The target is the flagellar basal body P-ring formation protein FlgA from Hyphomicrobiales: MLRGTLGGATTYATCLIVILGSCTLPPAFASESNVLPVPAITIYPGDAIKDNWLVDRDFGLTSAVRANVIVSRDLLVGKIARRTLLPGAPVPSNAVSAPKIVANGAKVRIVFAEGGLTIATYGAALQDGSVGDIISLRNLETGLTVSGIVQADGTILLSGG

The starting design is a 92-residue minibinder: NNDDDEPVPIDLTVSYSRDDDGKVVATIKLVYEEDGEEKEQTFEYVEGEDDGDIPLLPSAVGRTFNFKAKMKRGSLKYAHRYVASLLHFGAQ

Folding the sequences together gives this model.
């Protein structure tokens, strides 16, 4: 260590190394911007994705990956897998769908509302639907095919524009 | 009156027929209760004679359709303004 006083040039160089090392810690600056949820297990087609099936993984920055993949756990939990999702890979946005709350052939309540008037009847769904989907139905009172927006409570709103 | 926004249950009947000239006629009846009394409003719409925006269903001639509806109490005196929406709902 007394040679470490001549290593005081070493101490001087150590100060430089420390300064340079401290000034060059750029990786920590970028590490949190591309943490993506990935499956921890294999998820099969038709599965409703559960939160405990996901882990967060850091992928570094790539805008193309973020544009094509689901970026948060909240957007995955409860979604239905369209195909097999392998562990460790980001989930493509087209690999999941919203859960269906209206089944093809289901008898559902149809609602039309305008101004101070609300009319309700029943229809038979002609397609599956998730909340916010526009689906076709057969109005069971009139026999006519109508279209409406699937509501969160499972009713169909016909005055959707 | 604070009651004007209160929803009033209405039994709606829409009947399709033809008049003596062969024109399609839609007859709409609204039946509701007000102050313990049954009230009724009836409207007729005739093909080519009334508001041209009202969809009439010639294929429904001879049929009667029944709906459960609600209307704000303050809107009941303007029920004729909402009849087009009733025909539109049945025609969609």
């Amino acid at each position: 260590m007394l040679r470490g006083t001549l290593g005081g040039a070493t101490t001087y160089a150590t100060c430089l190394i420390v300064i340079l090392g401290s000034c060059t810690l750029p990786p920590a600056f970028a590490s949190e911007s591309n943490v993506l949820p990935v499956p921890a297990i294999t998820i099969y087609p038709g599965d409703a994705i559960k939160d405990n099936w996901l882990v967060d993984r850091d992928f570094g920055l790539t805008s193309a990956v973020r544009a094509n993949v689901i970026v948060s756990r909240d957007l995955l939990v409860g979604k239905i897998a369209r195909r097999t999702l392998l562990p460790g890979a980001p989930v493509p946005s087209n690999a999941v769908s919203a859960p269906k709350i209206v089944a093809n052939g289901a008898k559902v309540r149809i609602v039309f509302a305008e101004g101070g008037l609300t009319i309700a009847t029943y229809g038979a769904a002609l397609q599956d639907g998730s909340v916010g989907d526009i689906i076709s139905l057969r109005n069971l009172e009139t026999g006519l095919t109508v279209s409406g927006i699937v509501q969160a409570d499972g009713t169909i709103l016909l005055s959707g524009g | 009156n604070n009651d004007d926004d209160e929803p009033v249950p209405i039994d709606l009947t829409v009947s399709y027929s033809r008049d003596d000239d062969g024109k399609v006629v839609a007859t709409i009846k609204l039946v509701y209760e007000e102050d313990g009394e049954e009230k009724e409003q009836t409207f007729e719409y005739v093909e080519g004679e009334d508001d041209g925006d009202i969809p009439l269903l010639p294929s429904a001639v001879g049929r009667t359709f029944n709906f459960k509806a609600k209307m704000k109490r303050g809107s009941l005196k303007y029920a004729h303004r909402y009849v087009a929406s009733l025909l539109h709902f049945g025609a969609q």

Binder residues 68 to 72, in its fourth strand, pair backbone to backbone with the target's Ala120, Thr118 and Gly116. The binder's helix covers a hydrophobic patch around Phe112, Leu117 and Ile119, and the site extends to Glu141, Thr142, Leu144 and Leu158. Throughout, residues numbered above 100 are the target's, and the rest are the binder's. Every structure here, and every gain, loss or tie, is computed rather than measured.

What happens with threonine in place of Val31, leucine in place of Phe89 and serine in place of Gly90? Predicted affinity hardly moves, and the starting design remains the running best. On the helix, Phe89 reaches Ile110, Phe112, Ile119, Thr121 and Leu158, whereas leucine keeps only Ile119. Positions 31 and 90 make little or no contact. The thinner packing does not explain the tie.

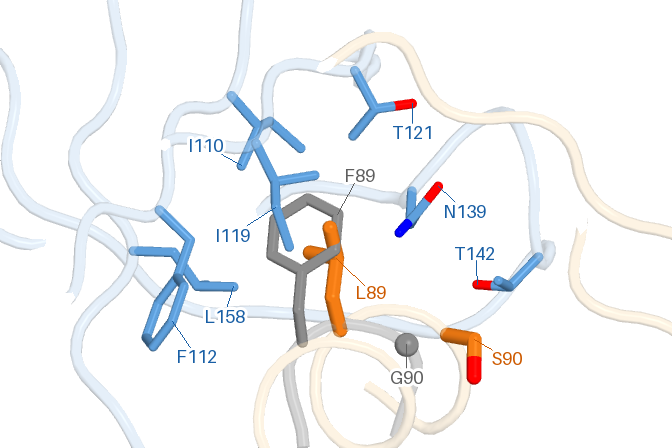
Leucine in place of Phe89 and serine in place of Gly90, with old side chains gray, new ones orange and target residues, including Phe112 and Ile119, blue. Each close-up shows one of several predicted models, with close polar atoms joined by dashes; the discussion ignores those that don't recur across predictions.

How about phenylalanine in place of Ala60 and glutamine in place of Ala91? Predicted affinity increases greatly, making this the running best. In its loop, Ala60 has no lasting contact, but the new ring rests against Leu144, which position 91 only grazes before and after. Covering that leucine plausibly helps, although neither substitution is tested alone.

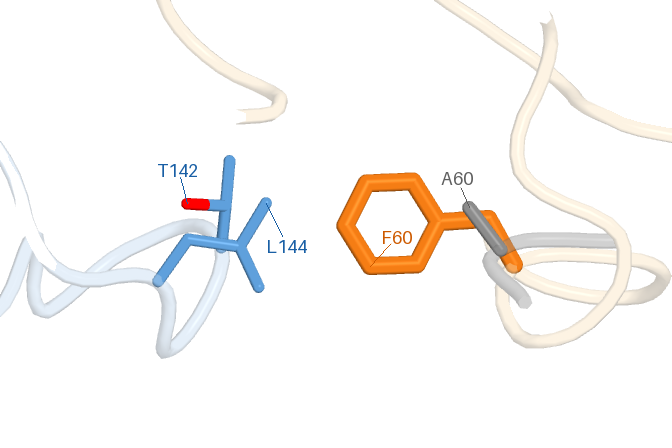
Phenylalanine in place of Ala60, near the target's Thr142 and Leu144.

What follows from aspartate in place of Val8 and leucine in place of Asn66? By the model, this variant is far less likely to bind. In the running best, Val8 lies in the first strand, without steady target contact, and Asn66 hydrogen-bonds to Glu141 through its backbone. No reliable complex emerges, so the cause is uncertain, though aspartate generally suits strands poorly.

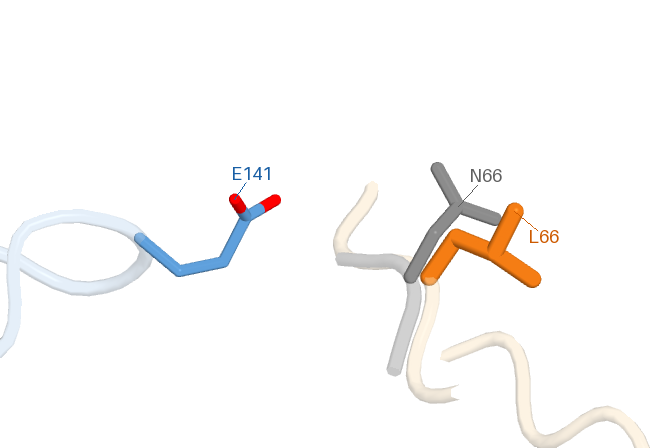
Leucine in place of Asn66, with the target's Glu141.

And isoleucine in place of Val31, with proline in place of Lys72? Predicted affinity decreases sharply, and the binder cannot be placed with confidence. Lys72 pairs with the backbone of Gly116, while Val31 lies outside the interface. Proline lacks an amide hydrogen and distorts strands, making it the likelier cause.

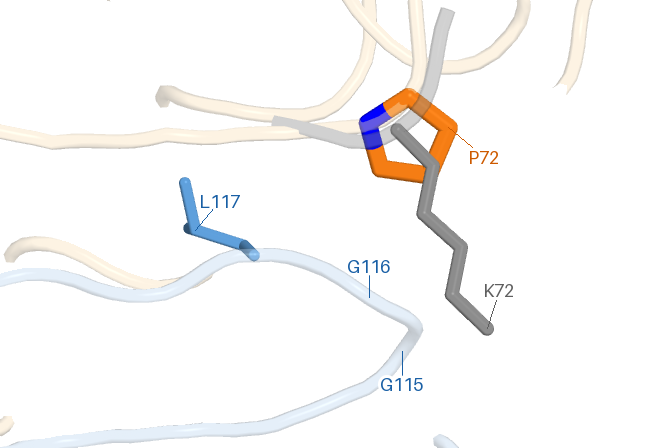
Proline in place of Lys72, beside the target's Gly115, Gly116 and Leu117.

Does isoleucine in place of Leu86 make a difference? Predicted affinity increases, and the substitution is carried forward. In the running best, this helix leucine touches Ile119, and isoleucine adds Leu117. Nearby, Tyr82 gains a hydrogen bond to the Gly116 backbone and Ser85 meets Phe112. Since the side chains are equal in size, shape probably accounts for the gain.

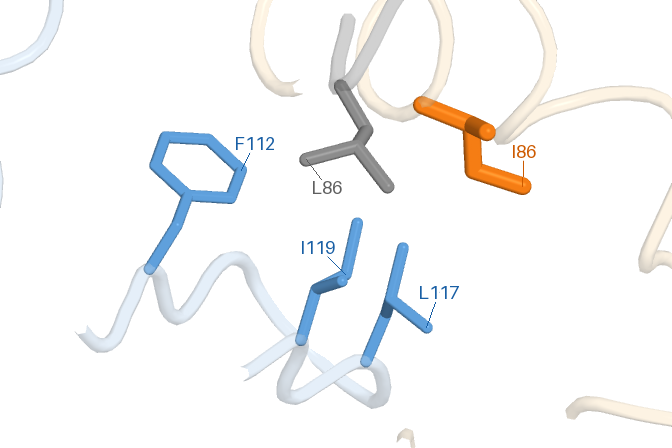
Isoleucine in place of Leu86, with the target's Phe112, Leu117 and Ile119.

What of threonine in place of Phe65, glutamine in place of Ser75 and arginine in place of Gln92? The model finds this variant less likely to bind. Strand position 65 keeps Glu141 but loses Thr142, and neighbouring Asn66 loses its bond to Glu141. At the binder's tip, arginine gives up glutamine's contact with Val146, while position 75 still just brushes Gly116. Any of these losses could contribute.

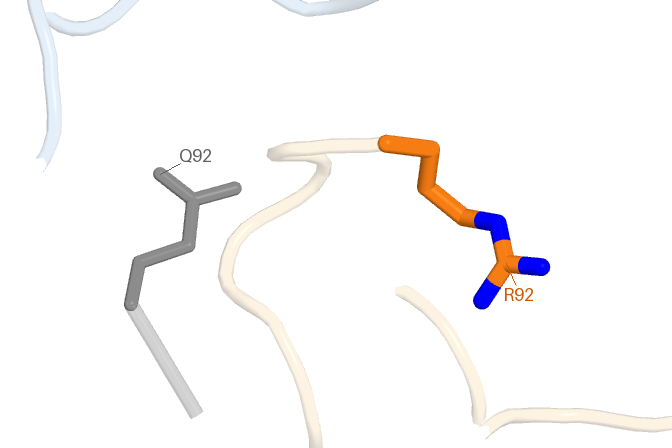
Arginine in place of Gln92, with the old binder overlaid on the new pose and no target residue near enough to draw.

How does arginine in place of Ile86 fare? Predicted affinity decreases steeply. Arginine keeps Leu117, reaches Phe112 and forms a salt bridge with Glu114, but it leaves Ile119, and Tyr82 and Ser85 lose their hydrogen bonds. Apparently the salt bridge cannot repay the cost of bringing a charge into this hydrophobic patch.

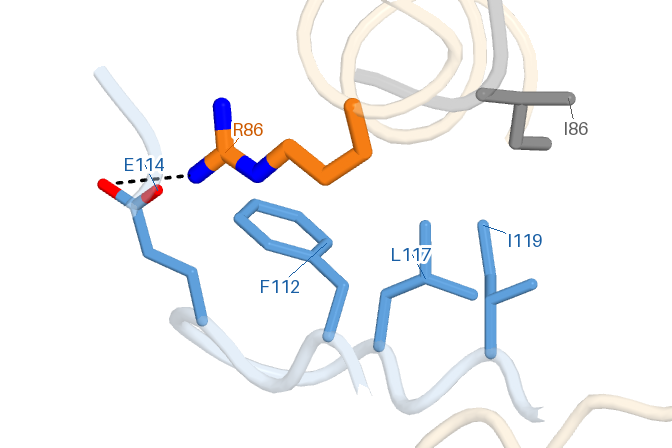
Arginine in place of Ile86, with the target's Phe112, Glu114, Leu117 and Ile119.

And methionine in place of Ile86? Predicted affinity decreases, though less than with arginine. Methionine holds Ile119 but misses Leu117, and Tyr82 loses its bond to Gly116, despite new contacts elsewhere. Hydrophobicity alone seems insufficient here, and isoleucine's compact, branched shape may fit better than a flexible chain.

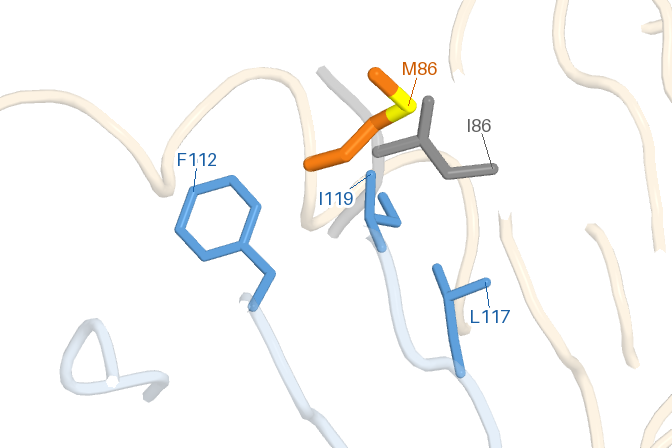
Methionine in place of Ile86, with the target's Phe112, Leu117 and Ile119.

What comes of arginine in place of Ser75, valine in place of Gly90 and methionine in place of Gln92? This variant is more likely to bind, by the model, and becomes the running best. From its loop, Arg75 hydrogen-bonds to the Gly115 backbone, as Tyr82 now does too. Met92 trades Val146 for hydrophobic Leu158. Val90 only skims the target but might steady the helix relative to glycine. The credit cannot be divided among them.

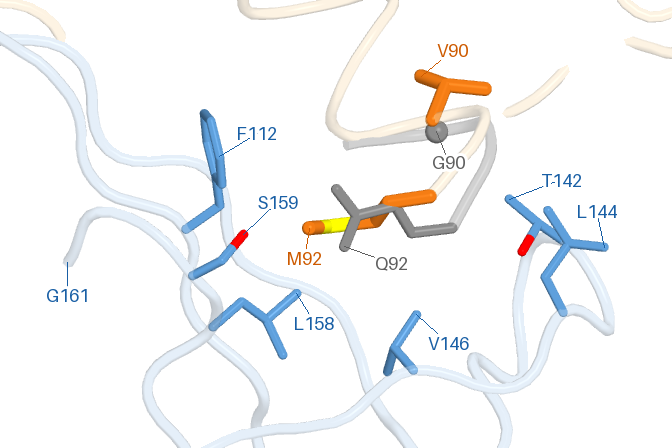
Methionine in place of Gln92 and valine in place of Gly90, with target residues including Thr142, Leu144, Val146 and Leu158.

What about aspartate in place of Phe60 and tyrosine in place of Phe89? The result is a decrease in predicted affinity. Aspartate drops the contact with Leu144. Tyrosine keeps most of the old ring's packing, losing Thr121 and adding a hydrogen bond to Asn139. Uncovering Leu144 is a plausible cause, though burying a hydroxyl may also carry a cost.

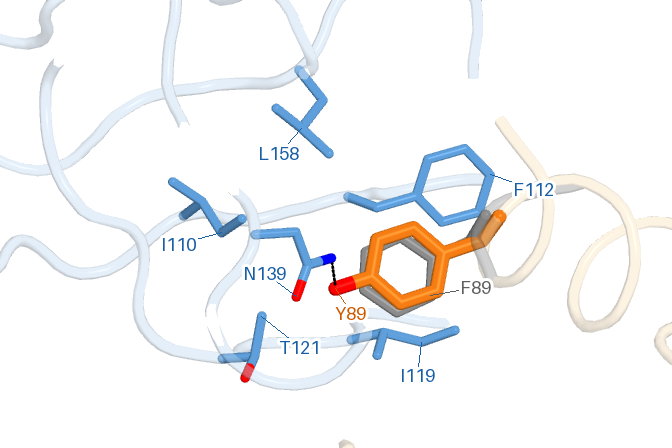
Tyrosine in place of Phe89, among target residues including Phe112, Ile119, Asn139 and Leu158.

Where do arginine in place of Ala69 and phenylalanine in place of Tyr82 lead? Binding becomes far less likely in the model, which finds no dependable arrangement. In the running best, Ala69 sits against Ile119, where arginine may be too bulky. Phenylalanine also lacks the hydroxyl with which Tyr82 can bond to Gly115, so either could be responsible.

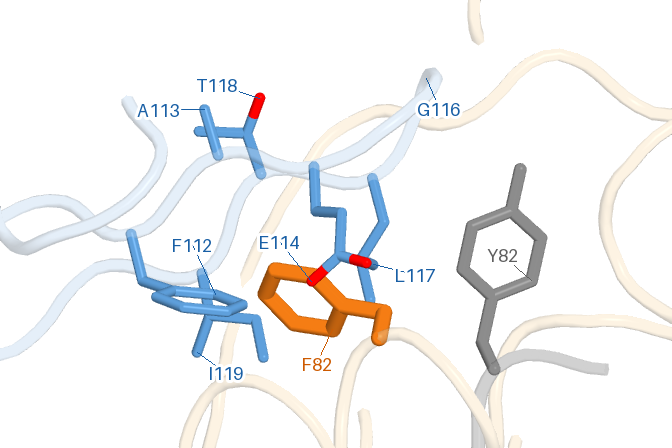
Phenylalanine in place of Tyr82, overlaid on the earlier pose, with target residues including Glu114, Gly116 and Leu117.

What if we put tyrosine in place of Leu57, isoleucine in place of Phe65 and leucine in place of Lys70? Predicted affinity decreases greatly. Loop position 57 loses its faint touch on Leu144, while position 70 stays paired with Thr118. Ile65 retains Thr142, but positions 65, 66 and 67 all let go of Glu141, suggesting that this end of the strand loosens.

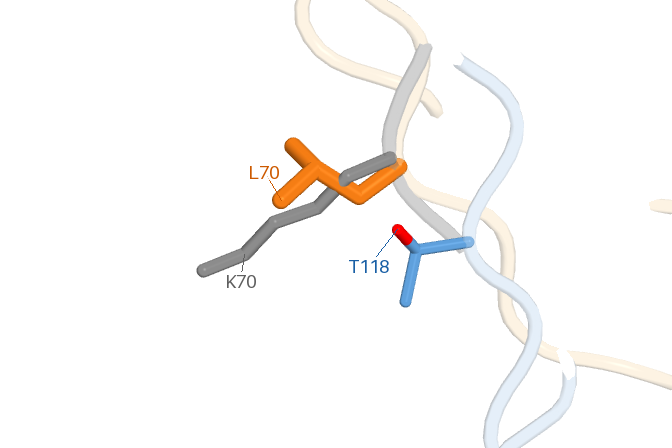
Leucine in place of Lys70, opposite the target's Thr118.

Do tyrosine in place of Lys72 and leucine in place of Met92 matter? Predicted affinity is essentially unchanged, so the running best stands. Tyrosine preserves the backbone bond to Gly116, and leucine takes over methionine's contact with Leu158. Each appears able to do its predecessor's job.

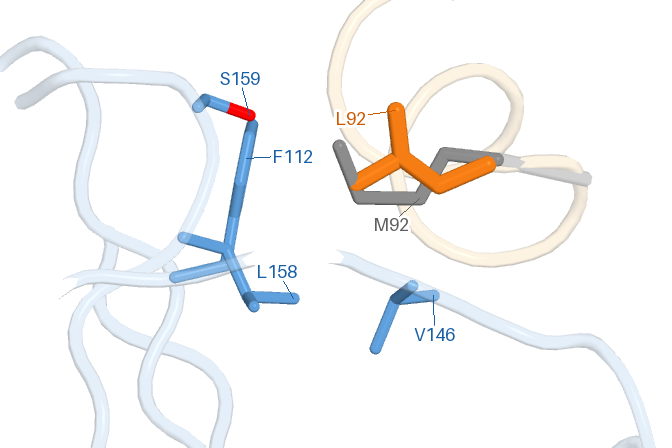
Leucine in place of Met92, near the target's Phe112, Val146 and Leu158.

How does the design respond to leucine in place of Arg63 and leucine in place of Ala69? It is much less likely to bind, by the model, and has no trustworthy bound structure. Leucine's side chain cannot reproduce the hydrogen bonds from Arg63 to the Glu141 and Thr142 backbone, and at position 69 it may crowd Ile119.

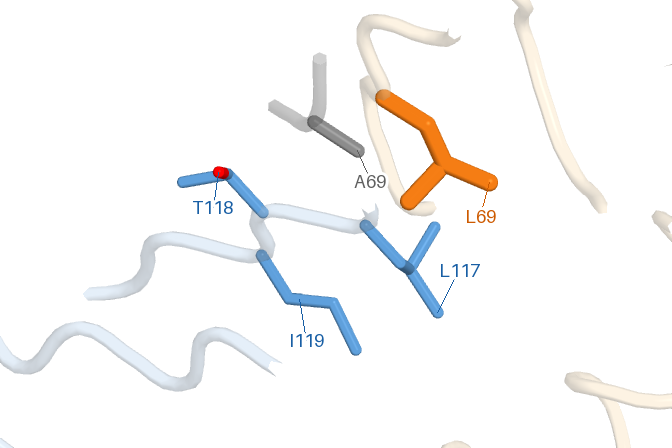
Leucine in place of Ala69, with the target's Leu117, Thr118 and Ile119.

What is the effect of phenylalanine in place of Lys70, leucine in place of Ser85 and alanine in place of Met92? Predicted affinity holds about level, and the substitutions are not kept. The backbone pairing with Thr118 survives. Leu85 exchanges serine's hydrogen bond to Glu114 for packing against Phe112 and Glu114, while Ala92 falls short of Leu158. These changes may cancel, or each may be small.

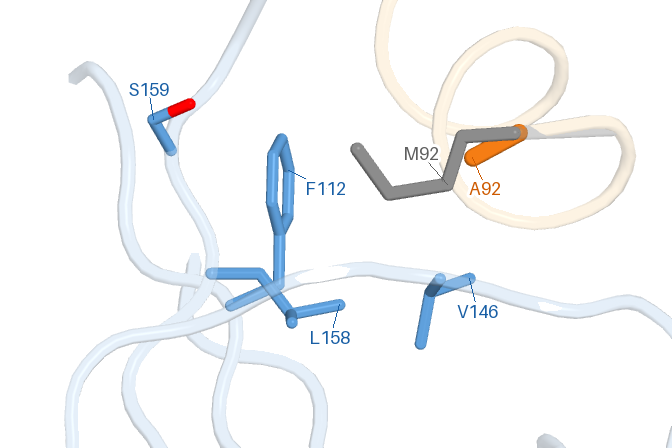
Alanine in place of Met92, with the target's Phe112, Val146 and Leu158.

And aspartate in place of Phe67, leucine in place of Ala69 and tyrosine in place of Lys70? A large decrease in predicted affinity follows. Phe67 lies against Ile119, Thr121 and Glu141, whereas aspartate bonds to Thr121 but brings its negative charge close to that of Glu141. Leu69 adds Leu117 and Tyr70 stays paired, yet the binder shifts, parting Leu12 from Ile119 and Ile86 from Leu117. Repulsion and crowding may both contribute.

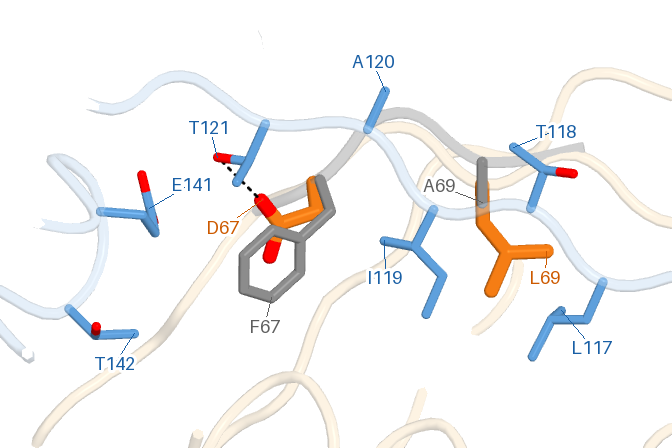
Aspartate in place of Phe67 and leucine in place of Ala69, with target residues including Leu117, Ile119, Thr121 and Glu141.

The best design overall carries Phe60, Arg75, Ile86, Val90, Gln91 and Met92, with a confidently modelled interface and predicted affinity far above the start: NNDDDEPVPIDLTVSYSRDDDGKVVATIKLVYEEDGEEKEQTFEYVEGEDDGDIPLLPSFVGRTFNFKAKMKRGRLKYAHRYVASILHFVQM

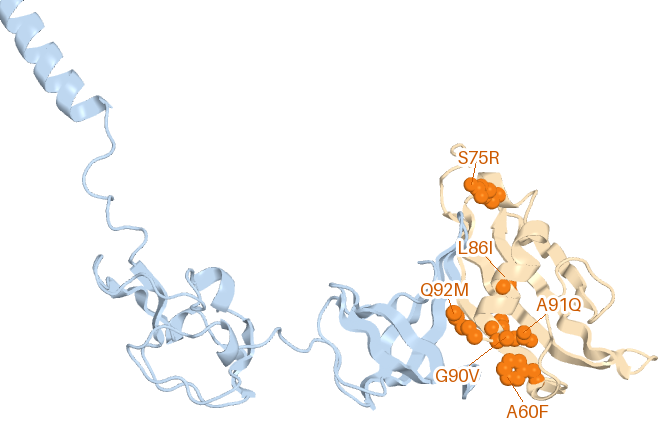
The final complex, with the target pale blue, the binder pale orange and side chains that differ from the start as orange spheres.

The predictions favor a binder that pairs a strand with target residues 116 to 120 and covers the hydrophobic surface alongside. Positions 70 and 72 work mainly through their backbones and accept aromatic side chains. Elsewhere on that strand, the better designs keep a hydrogen-bonding Arg63, aromatic Phe65 and Phe67, and a small Ala69, although this evidence comes from combined substitutions.

The clearest preference is for isoleucine at position 86, facing Leu117 and Ile119. The favored design also has a large hydrophobic residue at 89, a ring at 60 over Leu144, and hydrogen-bond donors at 75 and 82 for Gly115, while position 92 is more forgiving. The predictions argue against proline in the pairing strand, bulk at 69, negative charge beside Glu141, and a charged residue at 86, even one that gains a salt bridge.